The target is a TIGR02450 family Trp-rich protein from Pseudomonadota.

Target sequence: MSTKINPKKLLLSKWTAVAPRNKEKHFIVTKLLLPENPPTPLEFIELEAVYSKRVHVLPWRALNDTAAWRPGWH

Starting nanobody, numbered sequentially along the chain: QLQLVESGGGLVQAGGSMRLSCAASGFAFIFYRGWHRQAPGKQRELVAKIEVGIIYYDDSVKGRFTISRDNTKNTVYLQMNSLKVEDTAVYYCAARAFEGGKRVVYWGQGTQVTVSS

Computed backbone of the complex, before any changes:
Amino acid sequence: MSTKINPKKLLLSKWTAVAPRNKEKHFIVTKLLLPENPPTPLEFIELEAVYSKRVHVLPWRALNDTAAWRPGWH
Amino acid sequence: QLQLVESGGGLVQAGGSMRLSCAASGFAFIFYRGWHRQAPGKQRELVAKIEVGIIYYDDSVKGRFTISRDNTKNTVYLQMNSLKVEDTAVYYCAARAFEGGKRVVYWGQGTQVTVSS
């Protein structure tokens, strides 16, 4: 299953880890890490685990990896 | 914090096959998993990688090596077929993640692969 992502619309989007680890299955994008030097495109986001409140930084393009991520909470 | 443990190396006859494993432990989200190798007298070079779900192979191993993963075990594999003497090297797995807001590269200890004629 392929996901086409518009990174400008990622804020507050909901995601499910396909293979959850550390009891972290459901996530929300809580921050778009805007680069300091425009016009550099957005590369990184903060993804917060709902259960633990732990915040992870990763490339937003990682969410295109459907072996790892599914849009929505499932 | 993130630790990588390689296994599966050893001695193999040319034309043979071998599978390497690299298990990761820790809390960091990994967005890059790769295999690199270093032959005697040469610099470490990329063999294969998975980065944000996209797979790449060096031309010298295409069609012979396959990188794969088991996300439930946080493990990546390198299936090496049709091995050549030229594939002899120490093989290292690598991972990239963020820690403390900064990109960090993690390396395994390396595992020797020796291909005899």

All structures and outcomes here are computed predictions, not laboratory measurements.

The first round makes the substitution G101Y in the binder's CDR3, where Gly101 has no consistent contact with the target. Predicted affinity rises sharply, and the variant becomes the template, the design on which further substitutions are made. Tyr101 lies against target Leu33, Glu46 and Val57 and forms a hydrogen bond to Glu46, while binder Phe98 gains contact with target Leu58. Tyrosine probably suits this mixed patch by offering a ring to the nonpolar side chains and a hydroxyl to the carboxylate.

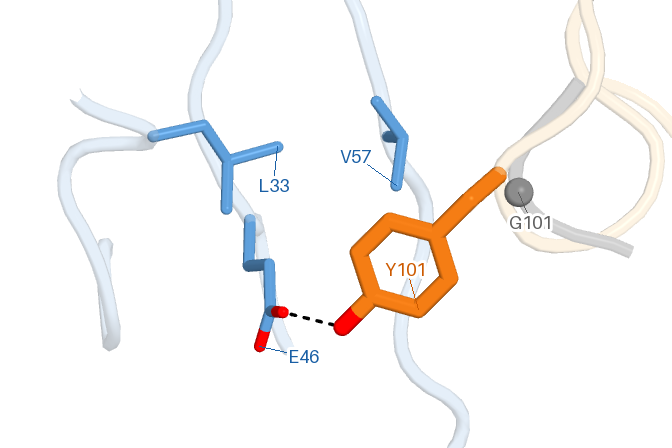
G101Y, with the old residue in gray, the new one in orange and target Leu33, Glu46 and Val57 in blue. Each close-up shows one of several predicted models, with close polar atoms joined by dashes; the text goes by what most predictions agree on, which may be fewer bonds.

Round 2 combines F31R in CDR1 with G100A in CDR3. Phe31 rests on target Pro59, and Gly100 only grazes target Val57. The pair is predicted to be very damaging and is dropped. The variant cannot be placed reliably on the target, so its contacts are unknown. A charge beside nonpolar Pro59 or the loss of glycine's flexibility could be responsible, but the two effects cannot be separated.

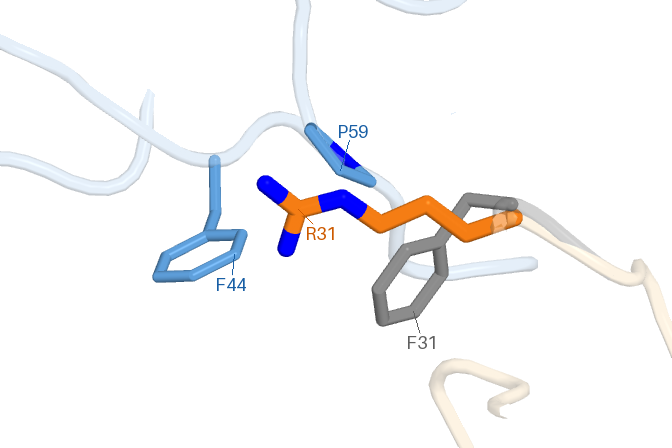
F31R near target Phe44 and Pro59, with the variant superimposed on the template's pose.

Round 3 tests V52I in CDR2, where Val52 touches target Pro59, Arg61 and Ala62. The variant scores below the template, so valine stays. Ile52 keeps Arg61 and Ala62 but loses Pro59, and the backbone of binder Gly26 gains a hydrogen bond to target Arg21. The bulkier branched side chain may fit less well against the start of this target helix.

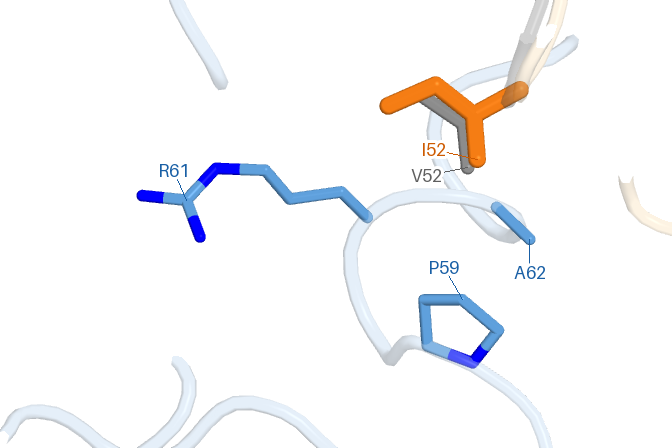
V52I beside target Pro59, Arg61 and Ala62.

In round 4, F98W enlarges a CDR3 ring that sits against target Phe44, Val57 and Leu58. The substitution is predicted to weaken binding greatly and is not kept. No dependable binding pose emerges. One possible explanation is that the indole is too large for the space that the phenyl ring occupies on these strands.

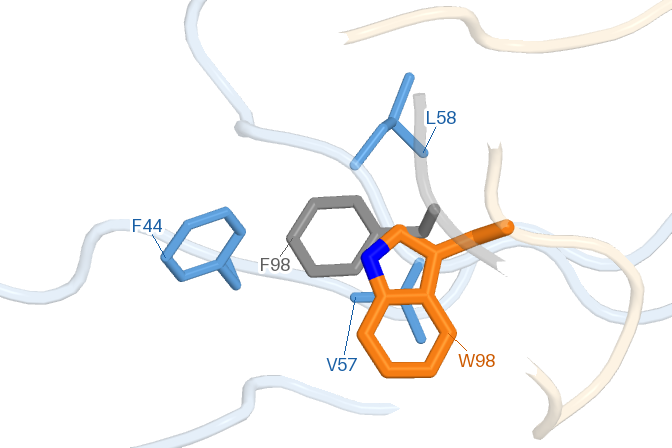
F98W with target Phe44, Val57 and Leu58.

Round 5 introduces V52E, placing an acid where valine meets target Pro59, Arg61 and Ala62. Predicted affinity is essentially unchanged, and the template retains Val52. Glu52 touches the same residues, with no salt bridge modelled to Arg61. Its methylene groups may simply stand in for the nonpolar surface of valine.

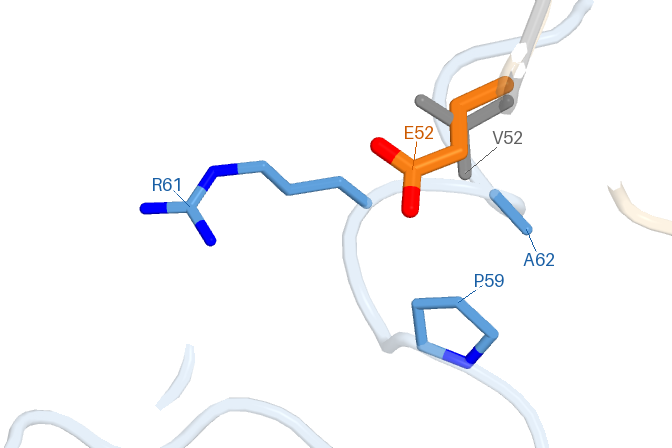
V52E alongside target Pro59, Arg61 and Ala62.

Round 6 pairs F31Y with V52N. Both original residues contact target Pro59, and Val52 also reaches target Arg61 and Ala62. The predicted effect is positive, and both substitutions enter the template. Tyr31 stays on Pro59, whereas Asn52 leaves it, keeps Arg61 and Ala62, and forms a hydrogen bond to the Ala62 backbone. Elsewhere, the backbone of binder Gly26 bonds to target Arg21, and binder Phe27 loses target Arg54. The new polar contacts may help, but neither substitution can be credited alone.

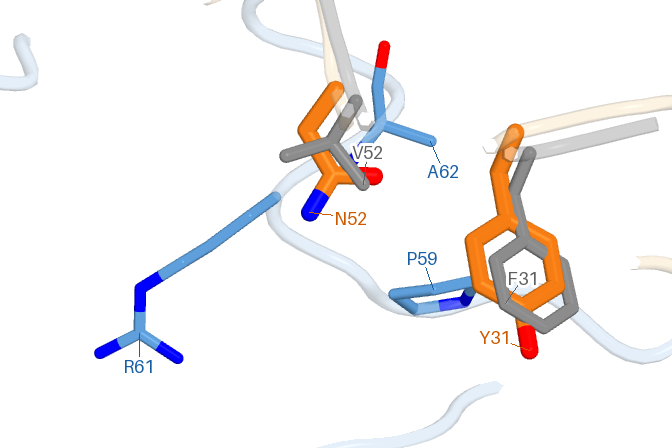
V52N and F31Y with target Pro59, Arg61 and Ala62.

Round 7 makes I54V, shortening a CDR2 residue that has no persistent contact with the target. The variant scores about level with the template, which keeps Ile54. Valine does not engage the target either, which probably explains why the change matters so little.

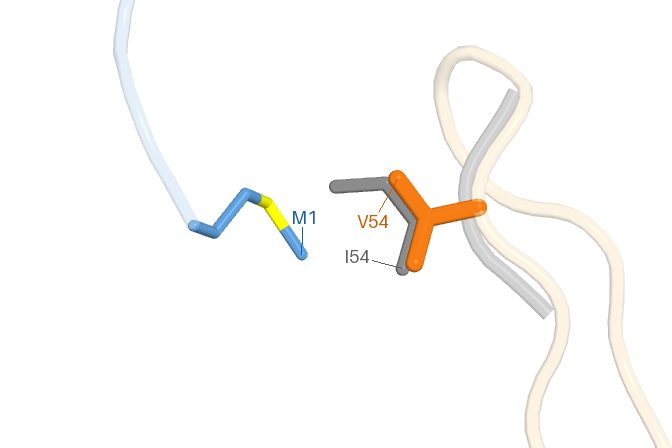
I54V shown with target Met1.

In round 8, F29H alters a CDR1 residue that packs against target Phe27, His56 and Trp69. Predicted affinity falls, and the substitution is set aside. His29 keeps His56 and Trp69 and reaches target Leu58, but loses target Phe27. The binder's own Phe27 regains target Arg54. The more polar imidazole is probably a poorer partner for this largely hydrophobic cluster.

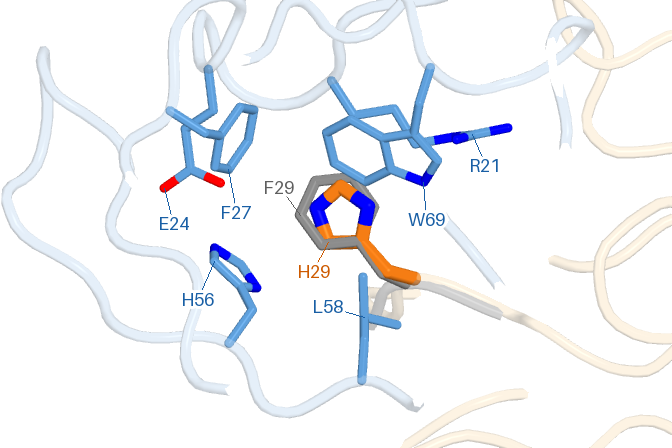
F29H among target Arg21, Glu24, Phe27, His56, Leu58 and Trp69.

Round 9 applies Y101F, removing the hydroxyl from the tyrosine that contacts target Leu33, Glu46 and Val57 and hydrogen-bonds to Glu46. The variant scores far below the template, and Tyr101 remains. Phe101 still touches Glu46 and Val57, but the hydrogen bond and the Leu33 contact disappear, as does the bond from binder Gly26 to target Arg21. Because the side chains differ only by the hydroxyl, that group appears important, perhaps for holding the ring in place.

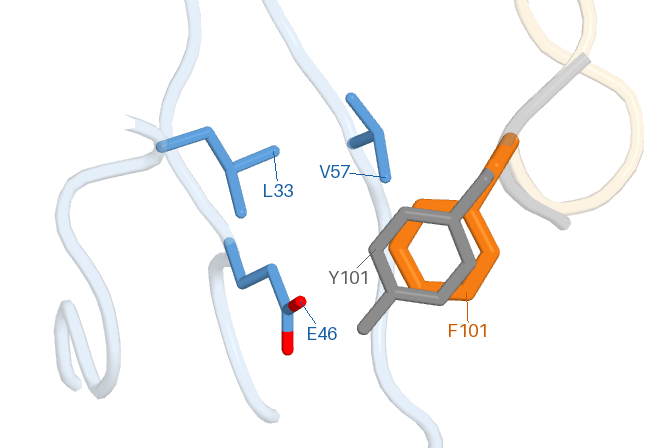
Y101F beside target Leu33, Glu46 and Val57.

Round 10 tests N52D at the asparagine that lies against target Arg61 and Ala62 and bonds to the Ala62 backbone. The predicted effect is negative, so Asn52 is retained. Asp52 touches both residues without forming the hydrogen bond, and binder Gly26 loses its bond to target Arg21. A likely reason is that the short carboxylate cannot donate to a backbone carbonyl and holds its charge close to the surface. The longer glutamate, tolerated in place of valine earlier, may be able to turn its charge away.

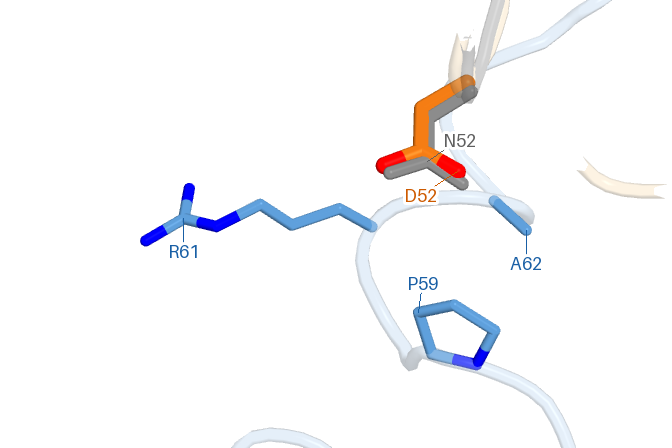
N52D near target Pro59, Arg61 and Ala62.

In round 11, Y101I puts an aliphatic side chain in place of the tyrosine that bonds to target Glu46 and covers Leu33 and Val57. This is predicted to weaken binding, and the template stands. Ile101 makes no stable target contact. Binder Gly26 loses its bond to target Arg21, while binder Phe27 recovers target Arg54. The result again suggests that the patch favors a ring bearing a hydroxyl, although the contacts do not explain why isoleucine costs less than phenylalanine.

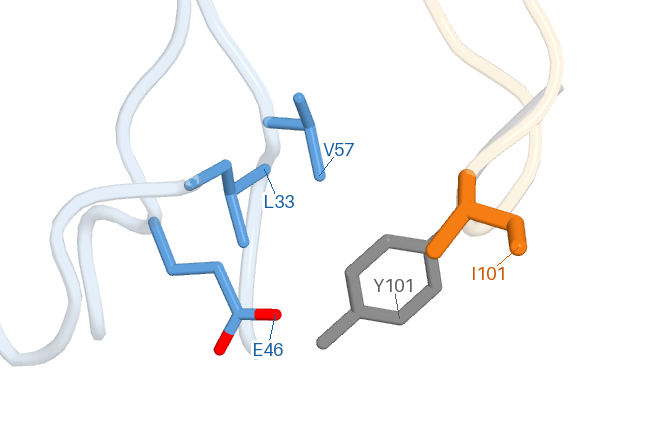
Y101I with target Leu33, Glu46 and Val57.

Round 12 introduces N52H, replacing the amide that contacts target Arg61 and Ala62 and bonds to the latter's backbone. The substitution is predicted to be tolerated, with no clear gain, and is not carried forward. His52 lacks the hydrogen bond but touches target Pro59 as well as Arg61 and Ala62. The added packing may compensate, which suggests that the bond is not essential.

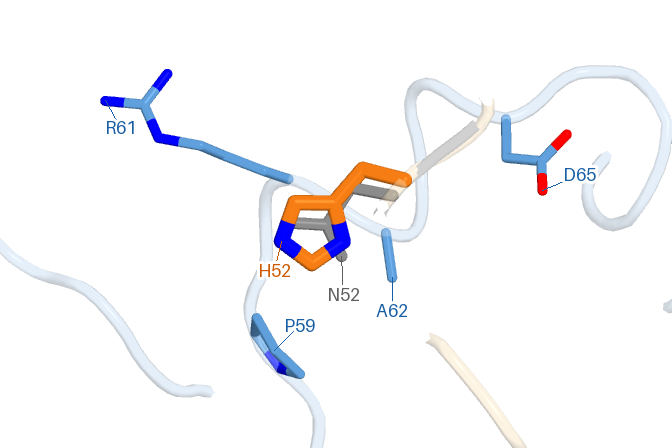
N52H beside target Pro59, Arg61, Ala62 and Asp65.

Round 13 makes F29L, exchanging the ring that meets target Phe27, His56 and Trp69 for a branched aliphatic group. The substitution is predicted to strengthen binding and joins the template. Leu29 keeps those partners and adds target Leu58, which binder Tyr31 now also touches. The backbone hydrogen bond of binder Gly26 moves from target Arg21 to Asn22, and binder Asn74 settles against Arg21. A smaller side chain that remains nonpolar may fit more easily among the target's rings and let CDR1 sit more snugly.

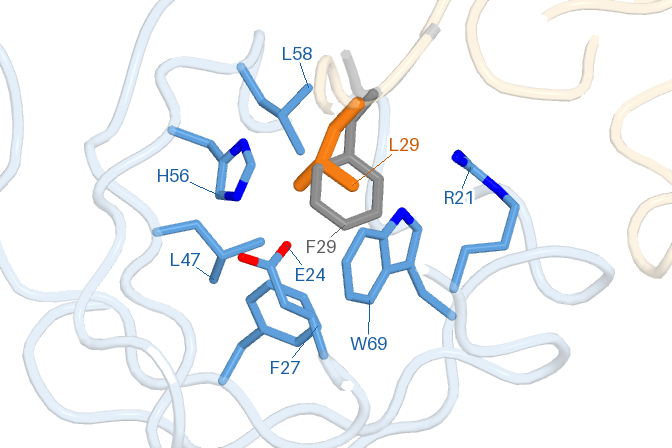
F29L among target Arg21, Glu24, Phe27, Leu47, His56, Leu58 and Trp69.

Round 14 tests Y56T in CDR2, where binder Tyr56 has no regular partner on the target. Predicted affinity holds about steady, and tyrosine stays in the template. Thr56 likewise makes no lasting contact, consistent with a position outside the interface.

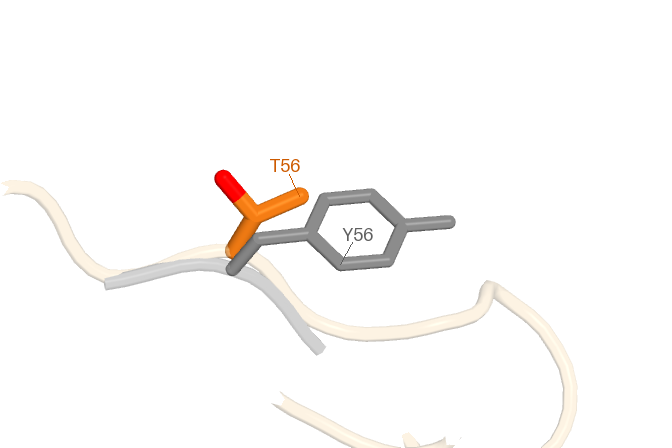
Y56T, with no target residue near enough to be drawn.

In round 15, F98D places a carboxylate where phenylalanine rests on target Phe44, Val57 and Leu58. The variant scores below the template and is discarded. Asp98 retains only Val57, probably because a short, charged side chain cannot cover this hydrophobic surface.

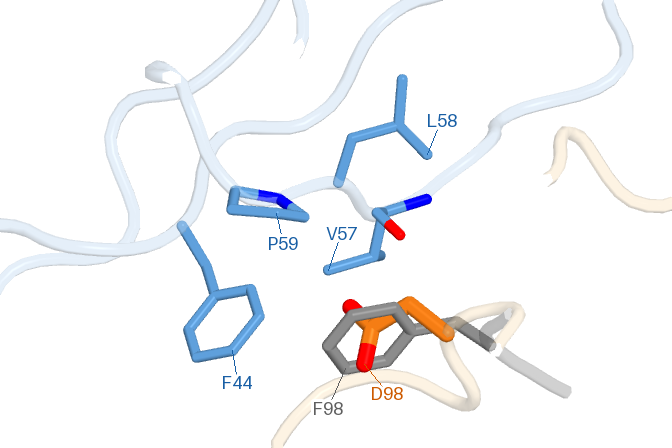
F98D with target Phe44, Val57, Leu58 and Pro59.

Round 16 applies L29I to the leucine that contacts target Phe27, His56, Leu58 and Trp69. The predicted effect is neutral, and Leu29 is kept. Ile29 holds on to target Phe27, His56 and Trp69, but both it and binder Tyr31 lose Leu58. Since histidine reaches Leu58 and still scores below phenylalanine, compact nonpolar character probably matters more here than that particular contact.

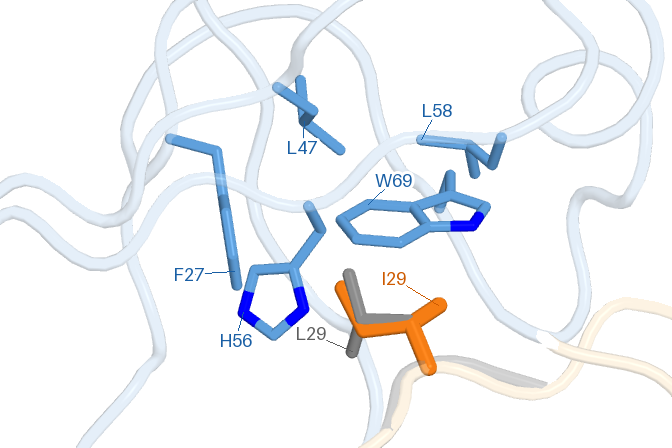
L29I among target Phe27, Leu47, His56, Leu58 and Trp69.

The best design overall is the template from round 13, which carries F29L, F31Y, V52N and G101Y. It scores far above the starting nanobody, and its interface is predicted with confidence.

Final sequence: QLQLVESGGGLVQAGGSMRLSCAASGFALIYYRGWHRQAPGKQRELVAKIENGIIYYDDSVKGRFTISRDNTKNTVYLQMNSLKVEDTAVYYCAARAFEGYKRVVYWGQGTQVTVSS

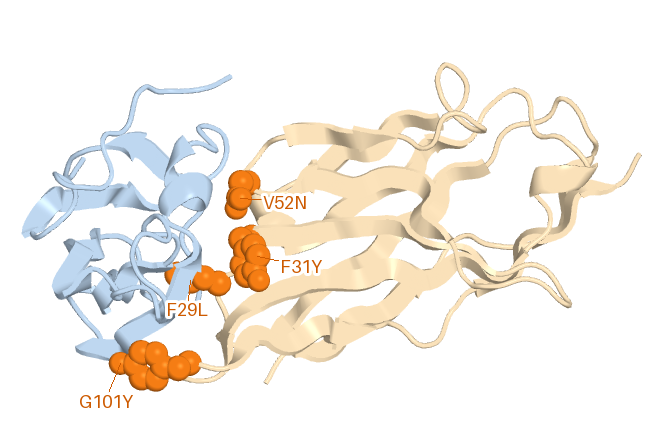
The whole final complex, with the target in pale blue, the binder in pale orange and the side chains that differ from the start as orange spheres.

The predictions favor a binder that covers the hydrophobic surface of the target's strands with closely sized side chains from CDR3 and CDR1. In CDR3, they favor tyrosine at position 101, with its ring against target Leu33 and Val57 and its hydroxyl available to Glu46, and phenylalanine at position 98, over target Phe44, Val57 and Leu58. In CDR1, leucine or isoleucine at position 29 suits the cluster of target Phe27, His56 and Trp69. Tyrosine at position 31, on target Leu58 and Pro59, is favored in combination with asparagine or histidine at CDR2 position 52, beside target Arg61 and Ala62.

Several contacts around this core are modelled but not tested by substitution. Binder Arg69 forms a salt bridge with target Asp65, binder Asn71 bonds to the backbone of target Ala67, and binder Gly26 bonds to target Asn22. Binder Phe27 lies against target Asn22 and Arg54, while binder Asn74 and Arg103 touch target Arg21 and Phe44, respectively. Binder positions 54 and 56 appear indifferent to the substitutions tried.

The predictions argue most strongly against phenylalanine at binder position 101, tryptophan at 98 and the combination of Arg31 with Ala100. They also disfavor isoleucine at 101, aspartate at 98, histidine at 29, and isoleucine or aspartate at 52.